# Editing a minibinder against a capsid protein

The target is a capsid protein: MEILNPQAELTNALLHVLPLLGVDTYFYLPQEAVEYPFIVVGEQLATGTYTKERPIVSLKQVIHVYALADELPYIQRLVKLIEATVFNLQKTENFNWVNTLDEDVLLMDDSTKDQLWHAAITFSCNSN

The starting binder: METYLEPFIVELGKATEEEGKRVAEEIIEENKDRLVEVKAKLVFENIDGDIIVFILLELKKPQ

Computed backbone of the complex, before any changes:
Amino acid sequence: MEILNPQAELTNALLHVLPLLGVDTYFYLPQEAVEYPFIVVGEQLATGTYTKERPIVSLKQVIHVYALADELPYIQRLVKLIEATVFNLQKTENFNWVNTLDEDVLLMDDSTKDQLWHAAITFSCNSN
Amino acid sequence: METYLEPFIVELGKATEEEGKRVAEEIIEENKDRLVEVKAKLVFENIDGDIIVFILLELKKPQ
């Protein structure tokens, strides 16, 4: 019996689909300088009950977006495109998904010399 | 019988969502004789406003 991994399936799906928006997408925050804007497929929190036949899980998936300070309309639009794309991602190899937006937060990140916009978008992703 | 996953990605430029859905249906129809399952079907807009079609099909391997 193959053990299914809904977390891995969702992560892989996001890493394949989000770059198609035309923006570089990473699994982790890049350690070297990269071109802005970019997307990071961030944290997952899984809550669910393993069943013998099929896991049923609820995931909180965070997606991060970083942009230069002068790119506010661009990052605002990109956030909405990500939300629509994730909402429409309703099937992965072994699971069907219902994805809803919990919240998005847009903050100025001044932890470096240059200011950046940082968006954090949280989804509730429920598999069946 | 052996199968494999084949992705199809089409960038349609300044098309409509309806045109993208029609392209997705055409891709599925073109492969119907080998099709085992549609694993993904997405039609969405990229950052430049172009319509993207992403299809993932499970297909029978050719003989």
């Amino acid at each position: 019996m193959e053990i299914l991994n809904p977390q891995a399936e969702l992560t892989n799906a996001l890493l394949h689909v989000l770059p198609l928006l035309g923006v570089d997408t990473y699994f982790y925050l890049p350690q070297e300088a990269v071109e802005y804007p970019f997307i990071v497929v961030g944290e997952q929190l899984a809550t669910g009950t393993y069943t013998k036949e099929r896991p049923i899980v609820s995931l909180k998936q965070v997606i991060h977006v970083y942009a230069l300070a002068d790119e506010l309309p661009y990052i605002q639009r990109l956030v909405k495109l990500i939300e629509a794309t994730v909402f429409n991602l309703q099937k992965t190899e072994n699971f069907n998904w219902v994805n809803t937006l919990d919240e998005d937060v847009l903050l100025m990140d001044d932890s470096t010399k240059d200011q950046l916009w940082h968006a954090a978008i949280t989804f509730s992703c429920n598999s069946n | 019988m052996e199968t494999y996953l084949e992705p199809f990605i089409v960038e349609l430029g300044k098309a409509t969502e309806e045109e993208g859905k029609r392209v997705a249906e055409e891709i599925i129809e073109e492969n119907k004789d080998r099709l085992v399952e549609v694993k993904a079907k997405l039609v969405f807009e990229n950052i430049d406003g172009d319509i993207i079609v992403f299809i993932l099909l499970e297909l029978k391997k050719p003989q």

Every structure and binding outcome here comes from computation, not measurement.

## Variant 1

Say we engineer p.Leu42Thr and p.Ile47Leu into the starting binder, our first reference. Gain, loss or no real change in predicted binding?

Result: A loss, so the reference stays. Binder Leu42 rests against target Val17 and Leu89. The binder's loop residue Ile47 hydrogen-bonds through its backbone to target Leu21 and Arg77, and nestles among Gly22, Val23, Tyr74, Leu78 and Leu81. The variant has no reliable pose, and either edit could be responsible.

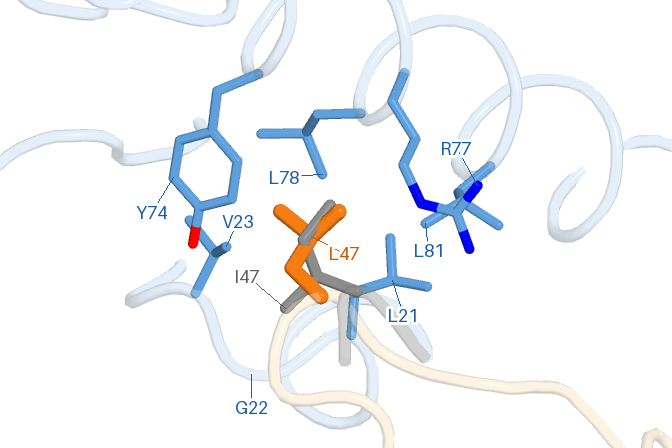
p.Ile47Leu, with the old side chain gray, the new one orange, and target residues including Leu21, Tyr74 and Leu78 blue. Throughout, dashed lines are the polar contacts of just the one model drawn; the text follows the consensus of the predictions, so the two can differ.

## Variant 2

How do p.Pro7Tyr and p.Asn31Phe affect the modelled bound state?

Result: It is essentially unaltered, and neither edit is kept. Neither original residue contacts the target steadily. Binder Tyr7, on the first strand, only grazes target His16, while Phe31, on the binder's helix, finds no lasting partner.

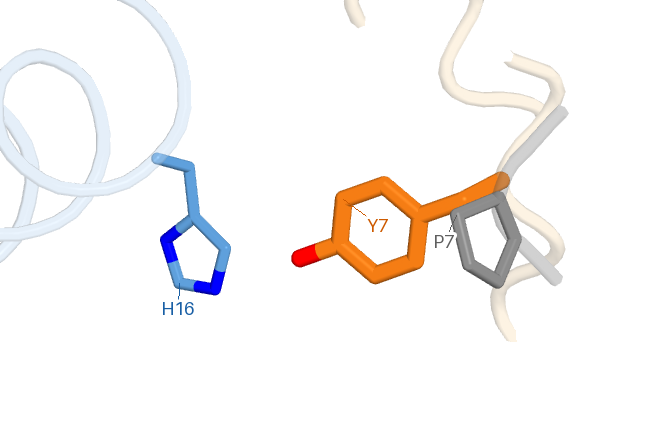
p.Pro7Tyr beside target His16.

## Variant 3

True or false: the p.Ala40Ser variant and the reference are predicted to bind about equally?

Result: False; the variant does better and becomes the reference. On the binder's second strand, Ala40 merely brushes target Lys91. Serine adds a small hydroxyl group and hydrogen-bonds to that residue's backbone, a plausible source of the gain. Binder Leu5 also picks up contact with target Glu93.

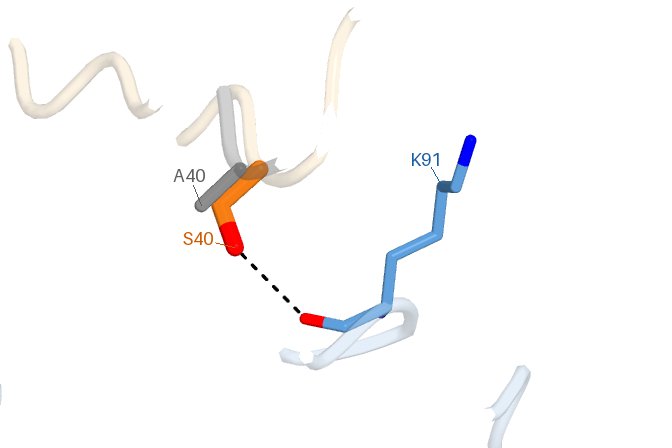
p.Ala40Ser beside target Lys91.

## Variant 4

Suppose we introduce p.Glu37Gln and p.Val38Ala. Does predicted binding rise, fall or hold?

Result: It falls, and both edits are dropped. In the reference, binder Glu37 lightly touches target Lys91, and Val38 makes a backbone hydrogen bond to it. The variant cannot be placed confidently. Losing a negative charge near lysine may matter, as may losing valine's preference for strands.

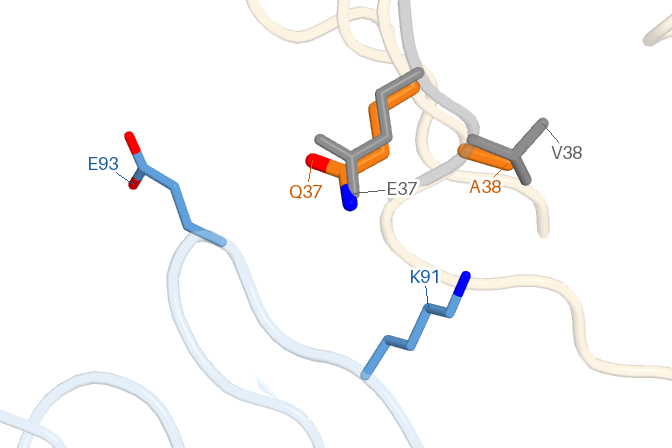
p.Val38Ala and p.Glu37Gln with target Lys91 and Glu93.

## Variant 5

What do p.Glu37Asn and p.Asn46Ile do to the predicted complex?

Result: They greatly destabilise it, so the reference stands. Binder Glu37 skims target Lys91, and binder Asn46 lies against target Leu21. Isoleucine might seem a good neighbour for leucine, yet no dependable pose emerges. These contacts do not explain so large a loss.

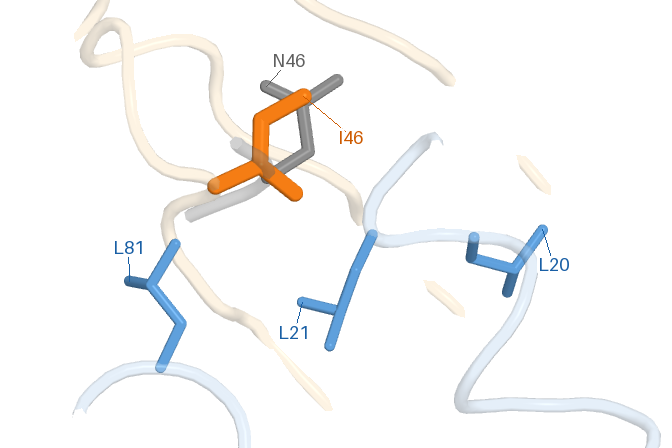
p.Asn46Ile laid onto the reference pose, near target Leu20, Leu21 and Leu81.

## Variant 6

Claim: p.Ile47Leu alone leaves predicted binding about the same. True or false?

Result: False; it is far worse, and the edit is discarded. Binder Ile47 pairs backbones with target Leu21 and fits against Gly22, Val23, Tyr74, Arg77, Leu78 and Leu81. Leucine is equally large but branches farther from the backbone, and it yields no reliable pose. Shape, beyond hydrophobicity, appears to matter here.

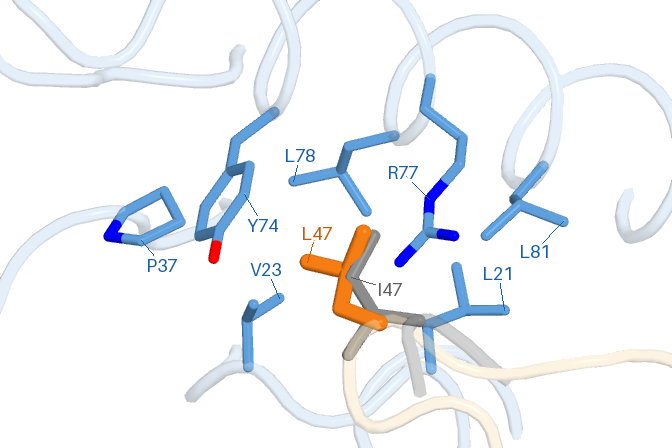
p.Ile47Leu among target Leu21, Val23, Tyr74, Leu78 and Leu81.

## Variant 7

Say we combine p.Ile47Leu with p.Phe54Leu. Is a gain, a loss or no real change expected?

Result: A large loss, leaving the reference in place. Phe54, on the binder's third strand, covers target Val17 and Leu20, whereas the variant's placement is uncertain. Since p.Ile47Leu is very costly alone, this says little about the aromatic ring.

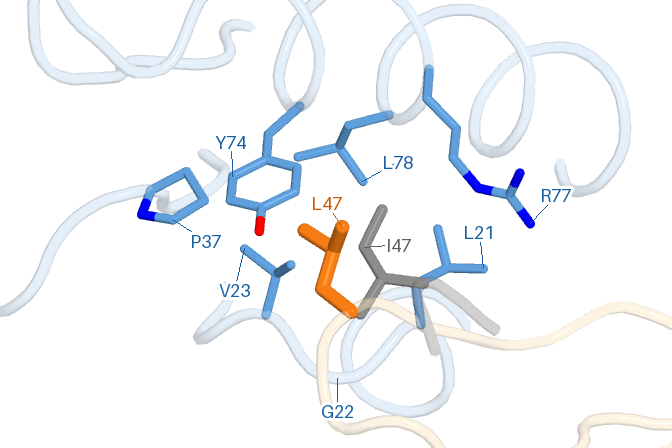
p.Ile47Leu with target Leu21, Gly22, Val23 and Tyr74.

## Variant 8

How would you characterise the impact of p.Val38Lys, p.Phe44Leu and p.Ile47Trp on the modelled bound state?

Result: It is strongly destabilised, and none is retained. Binder Val38 bonds through its backbone to target Lys91, and binder Phe44 meets target Val17, Leu20 and Leu21. The variant lacks a trustworthy pose. Tryptophan may crowd the site that holds binder Ile47, though its effect is not isolated.

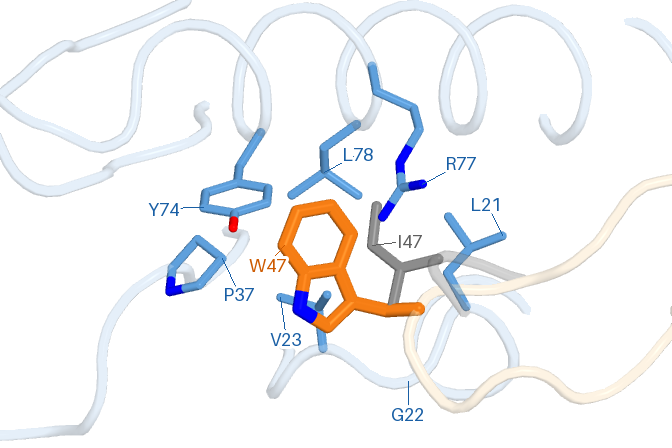
p.Ile47Trp among target Leu21, Val23, Tyr74 and Leu78.

## Variant 9

True or false: a variant with p.Val38Tyr and p.Leu56Asn roughly matches the reference in predicted binding?

Result: False; it is far better and becomes the reference. The pose shifts, and binder position 38 loses its backbone bond to target Lys91. On the third strand, where Leu56 had no steady partner, Asn56 hydrogen-bonds to the backbone of target Asn88 and leans on Gln90.

Binder Leu5 and Lys39 leave target Glu93, and Leu5 now engages target Gln90 and Lys91. The new amide may anchor this arrangement, but either edit could drive the shift.

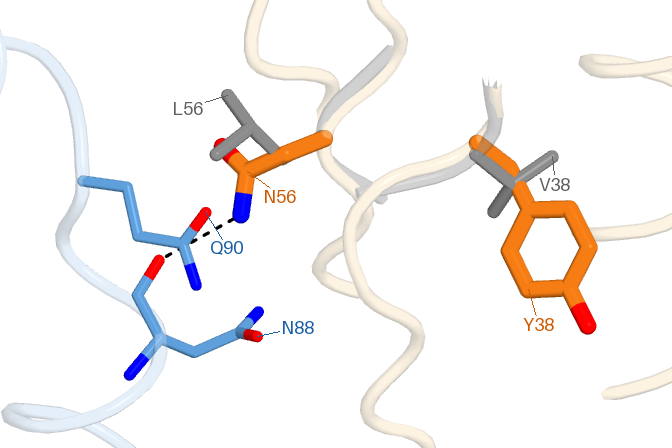
p.Leu56Asn and p.Val38Tyr with target Asn88 and Gln90, the old binder laid onto the new pose.

## Variant 10

If we make p.Leu5Gly and p.Glu45Asp, does computed binding gain, lose or stay level?

Result: It loses heavily, and the reference holds. Binder Leu5 sits against target Gln90 and Lys91, while binder Glu45 makes a backbone hydrogen bond to target Arg77. No convincing pose remains. Glycine removes a packing side chain, and both replacements generally suit strands poorly, so both may contribute.

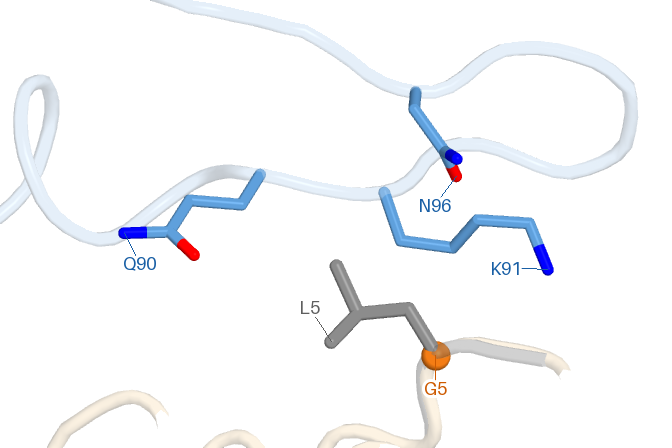
p.Leu5Gly laid onto the reference pose, with target Gln90, Lys91 and Asn96.

## Variant 11

How does the modelled bound state respond to p.Phe44Met and p.Asp48Lys?

Result: It is stabilised, and both edits carry forward. Binder Phe44 touches target Leu21 and Leu81, while Met44 keeps only Leu21. In the binder's loop, Lys48 meets target Gly22 just as aspartate does.

Elsewhere, contacts come and go: binder Asn46 gains a backbone bond to target Arg77, for example, while binder Phe54 loses target Asn88. A more flexible side chain or the reversed charge might help, but the contacts do not settle which.

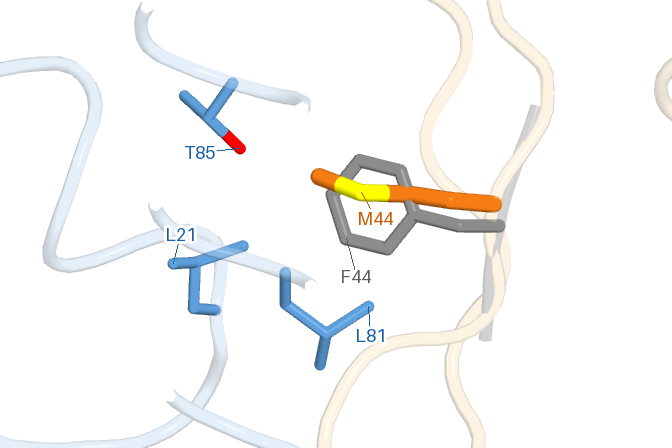
p.Phe44Met with target Leu21, Leu81 and Thr85.

## Variant 12

Claim: p.Lys41Arg with p.Glu45Asp makes little difference to predicted binding. True or false?

Result: False; it is far worse, and neither is adopted. Binder Lys41 just reaches target Asn88, and binder Glu45 has its backbone bond to target Arg77. Both charges are preserved, yet the variant has no reliable placement. Aspartate at 45 now features in two large losses, which casts suspicion on it without isolating it.

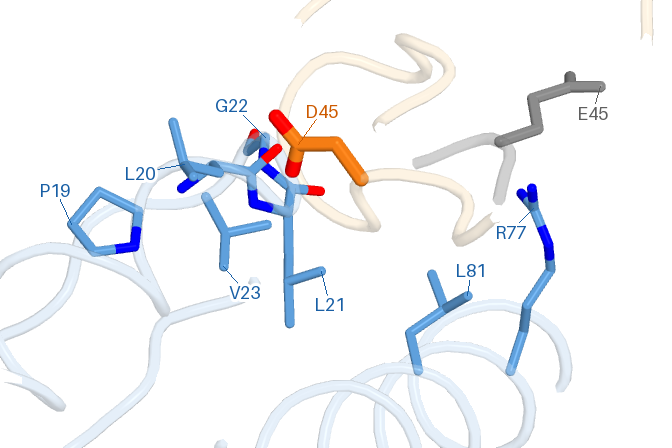
p.Glu45Asp laid onto the reference pose, near target Leu21, Arg77 and Leu81.

## Variant 13

Say we build in p.Leu5Asn, p.Pro7Val and p.Asn56Leu. Gain, loss or no real change in predicted binding?

Result: A large loss, so the reference stays. Binder Leu5 contacts target Gln90, Lys91 and Asn96, binder Pro7 meets target Lys91, and binder Asn56 bonds to the backbone of target Asn88. The variant has no clear pose, perhaps because it gives up both nonpolar packing and a hydrogen-bonding amide in one region.

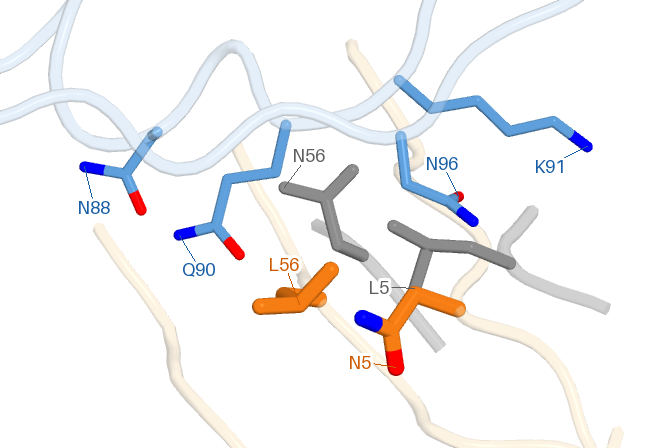
p.Leu5Asn and p.Asn56Leu with target Asn88, Gln90, Lys91 and Asn96.

## Variant 14

What is the predicted impact of p.Leu42Arg and p.Ile47Glu on the bound state?

Result: It is severely destabilised, and both are set aside. Binder Leu42 lies against target Ala84 and Asn88. Binder Ile47 bonds to the backbone of target Leu21 and touches Gly22, Tyr74 and Arg77. The variant cannot be positioned reliably, possibly because burying charges at these packing sites is costly.

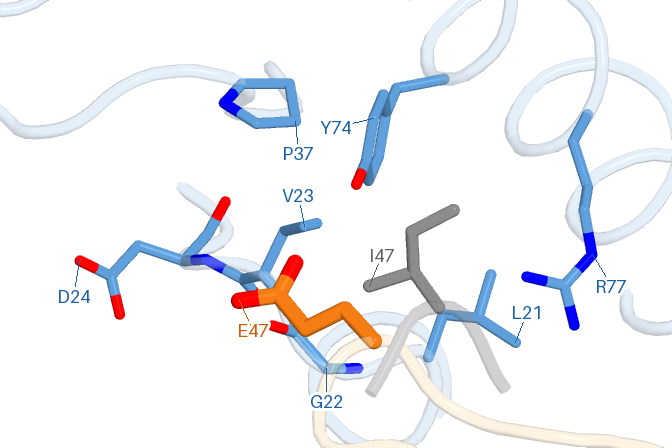
p.Ile47Glu laid onto the reference pose, among target Leu21, Gly22, Tyr74 and Arg77.

## Variant 15

True or false: with p.Ser40His and p.Leu42His, expected binding stays about equal to the reference's?

Result: False; it is worse, and the edits are dropped. Binder His40 hydrogen-bonds to target Asn88, as serine does, and adds packing against Phe87 and Asn88. However, binder His42 only skims target Ala84 and Asn88, where leucine sits closely. Among other shifts, binder Leu5 loses target Lys91 and Asn96. The lost packing may outweigh what is added.

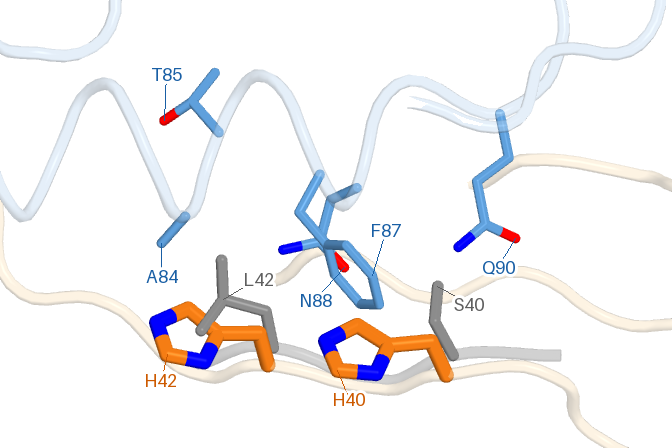
p.Ser40His and p.Leu42His with target Ala84, Phe87 and Asn88.

## Variant 16

Suppose we make p.Tyr38Val, p.Lys39Ser and p.Met44Ile. Does predicted binding rise, fall or hold?

Result: It rises, and all three are kept. Binder position 38 has no steady contact either way. Binder Ser39 hydrogen-bonds to target Gln90, which lysine only brushes. Binder position 44 trades target Leu21 for Leu81, and binder Phe54 gains target Leu20. The new bond and the repacking could both help.

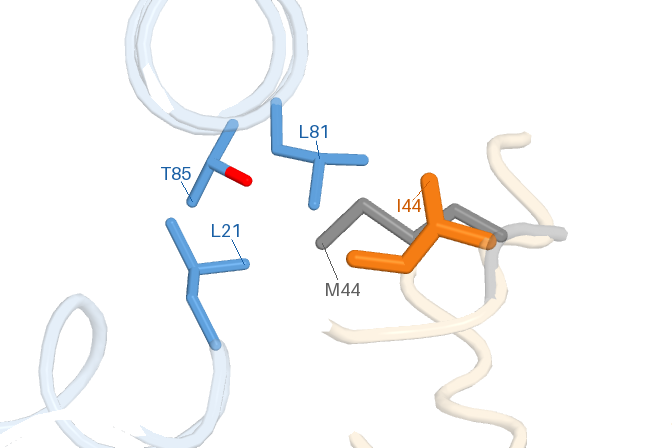
p.Met44Ile with target Leu21, Leu81 and Thr85.

## What does this target want from a binder?

Variant 16 is the best overall, with a confidently modelled interface and far better predicted binding than the start.

Its sequence: METYLEPFIVELGKATEEEGKRVAEEIIEENKDRLVEVSSKLVIENIKGDIIVFINLELKKPQ

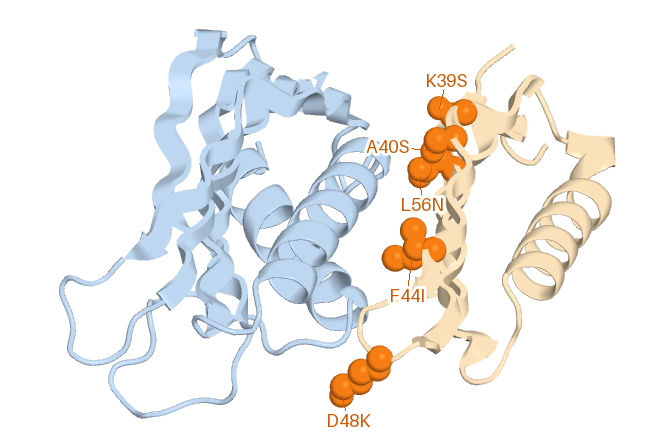
The final complex, with the target pale blue, the binder pale orange and side chains that differ from the start as orange spheres.

The predictions favour isoleucine at binder position 47, bonded to the backbone of target Leu21 and fitted against Val23, Leu78 and Leu81. Other nonpolar binder residues cover the target's helices: Leu42 on Ala84 and Asn88, Ile44 on Leu81, and Phe54 on Leu20 and Thr85. Binder Leu5 and Pro7 rest on the target loop around Lys91.

They also favour compact polar side chains beside this packing. Binder Ser40 and Asn56 hydrogen-bond to target Asn88, and binder Ser39 to target Gln90. Of these, only Ser40 is tested alone, and in an earlier pose.

The clearest thing to avoid is leucine at binder position 47. Combined edits argue more tentatively against bulk or charge at 47, polar or charged residues at 42, aspartate at 45, and giving up Leu5 or Asn46.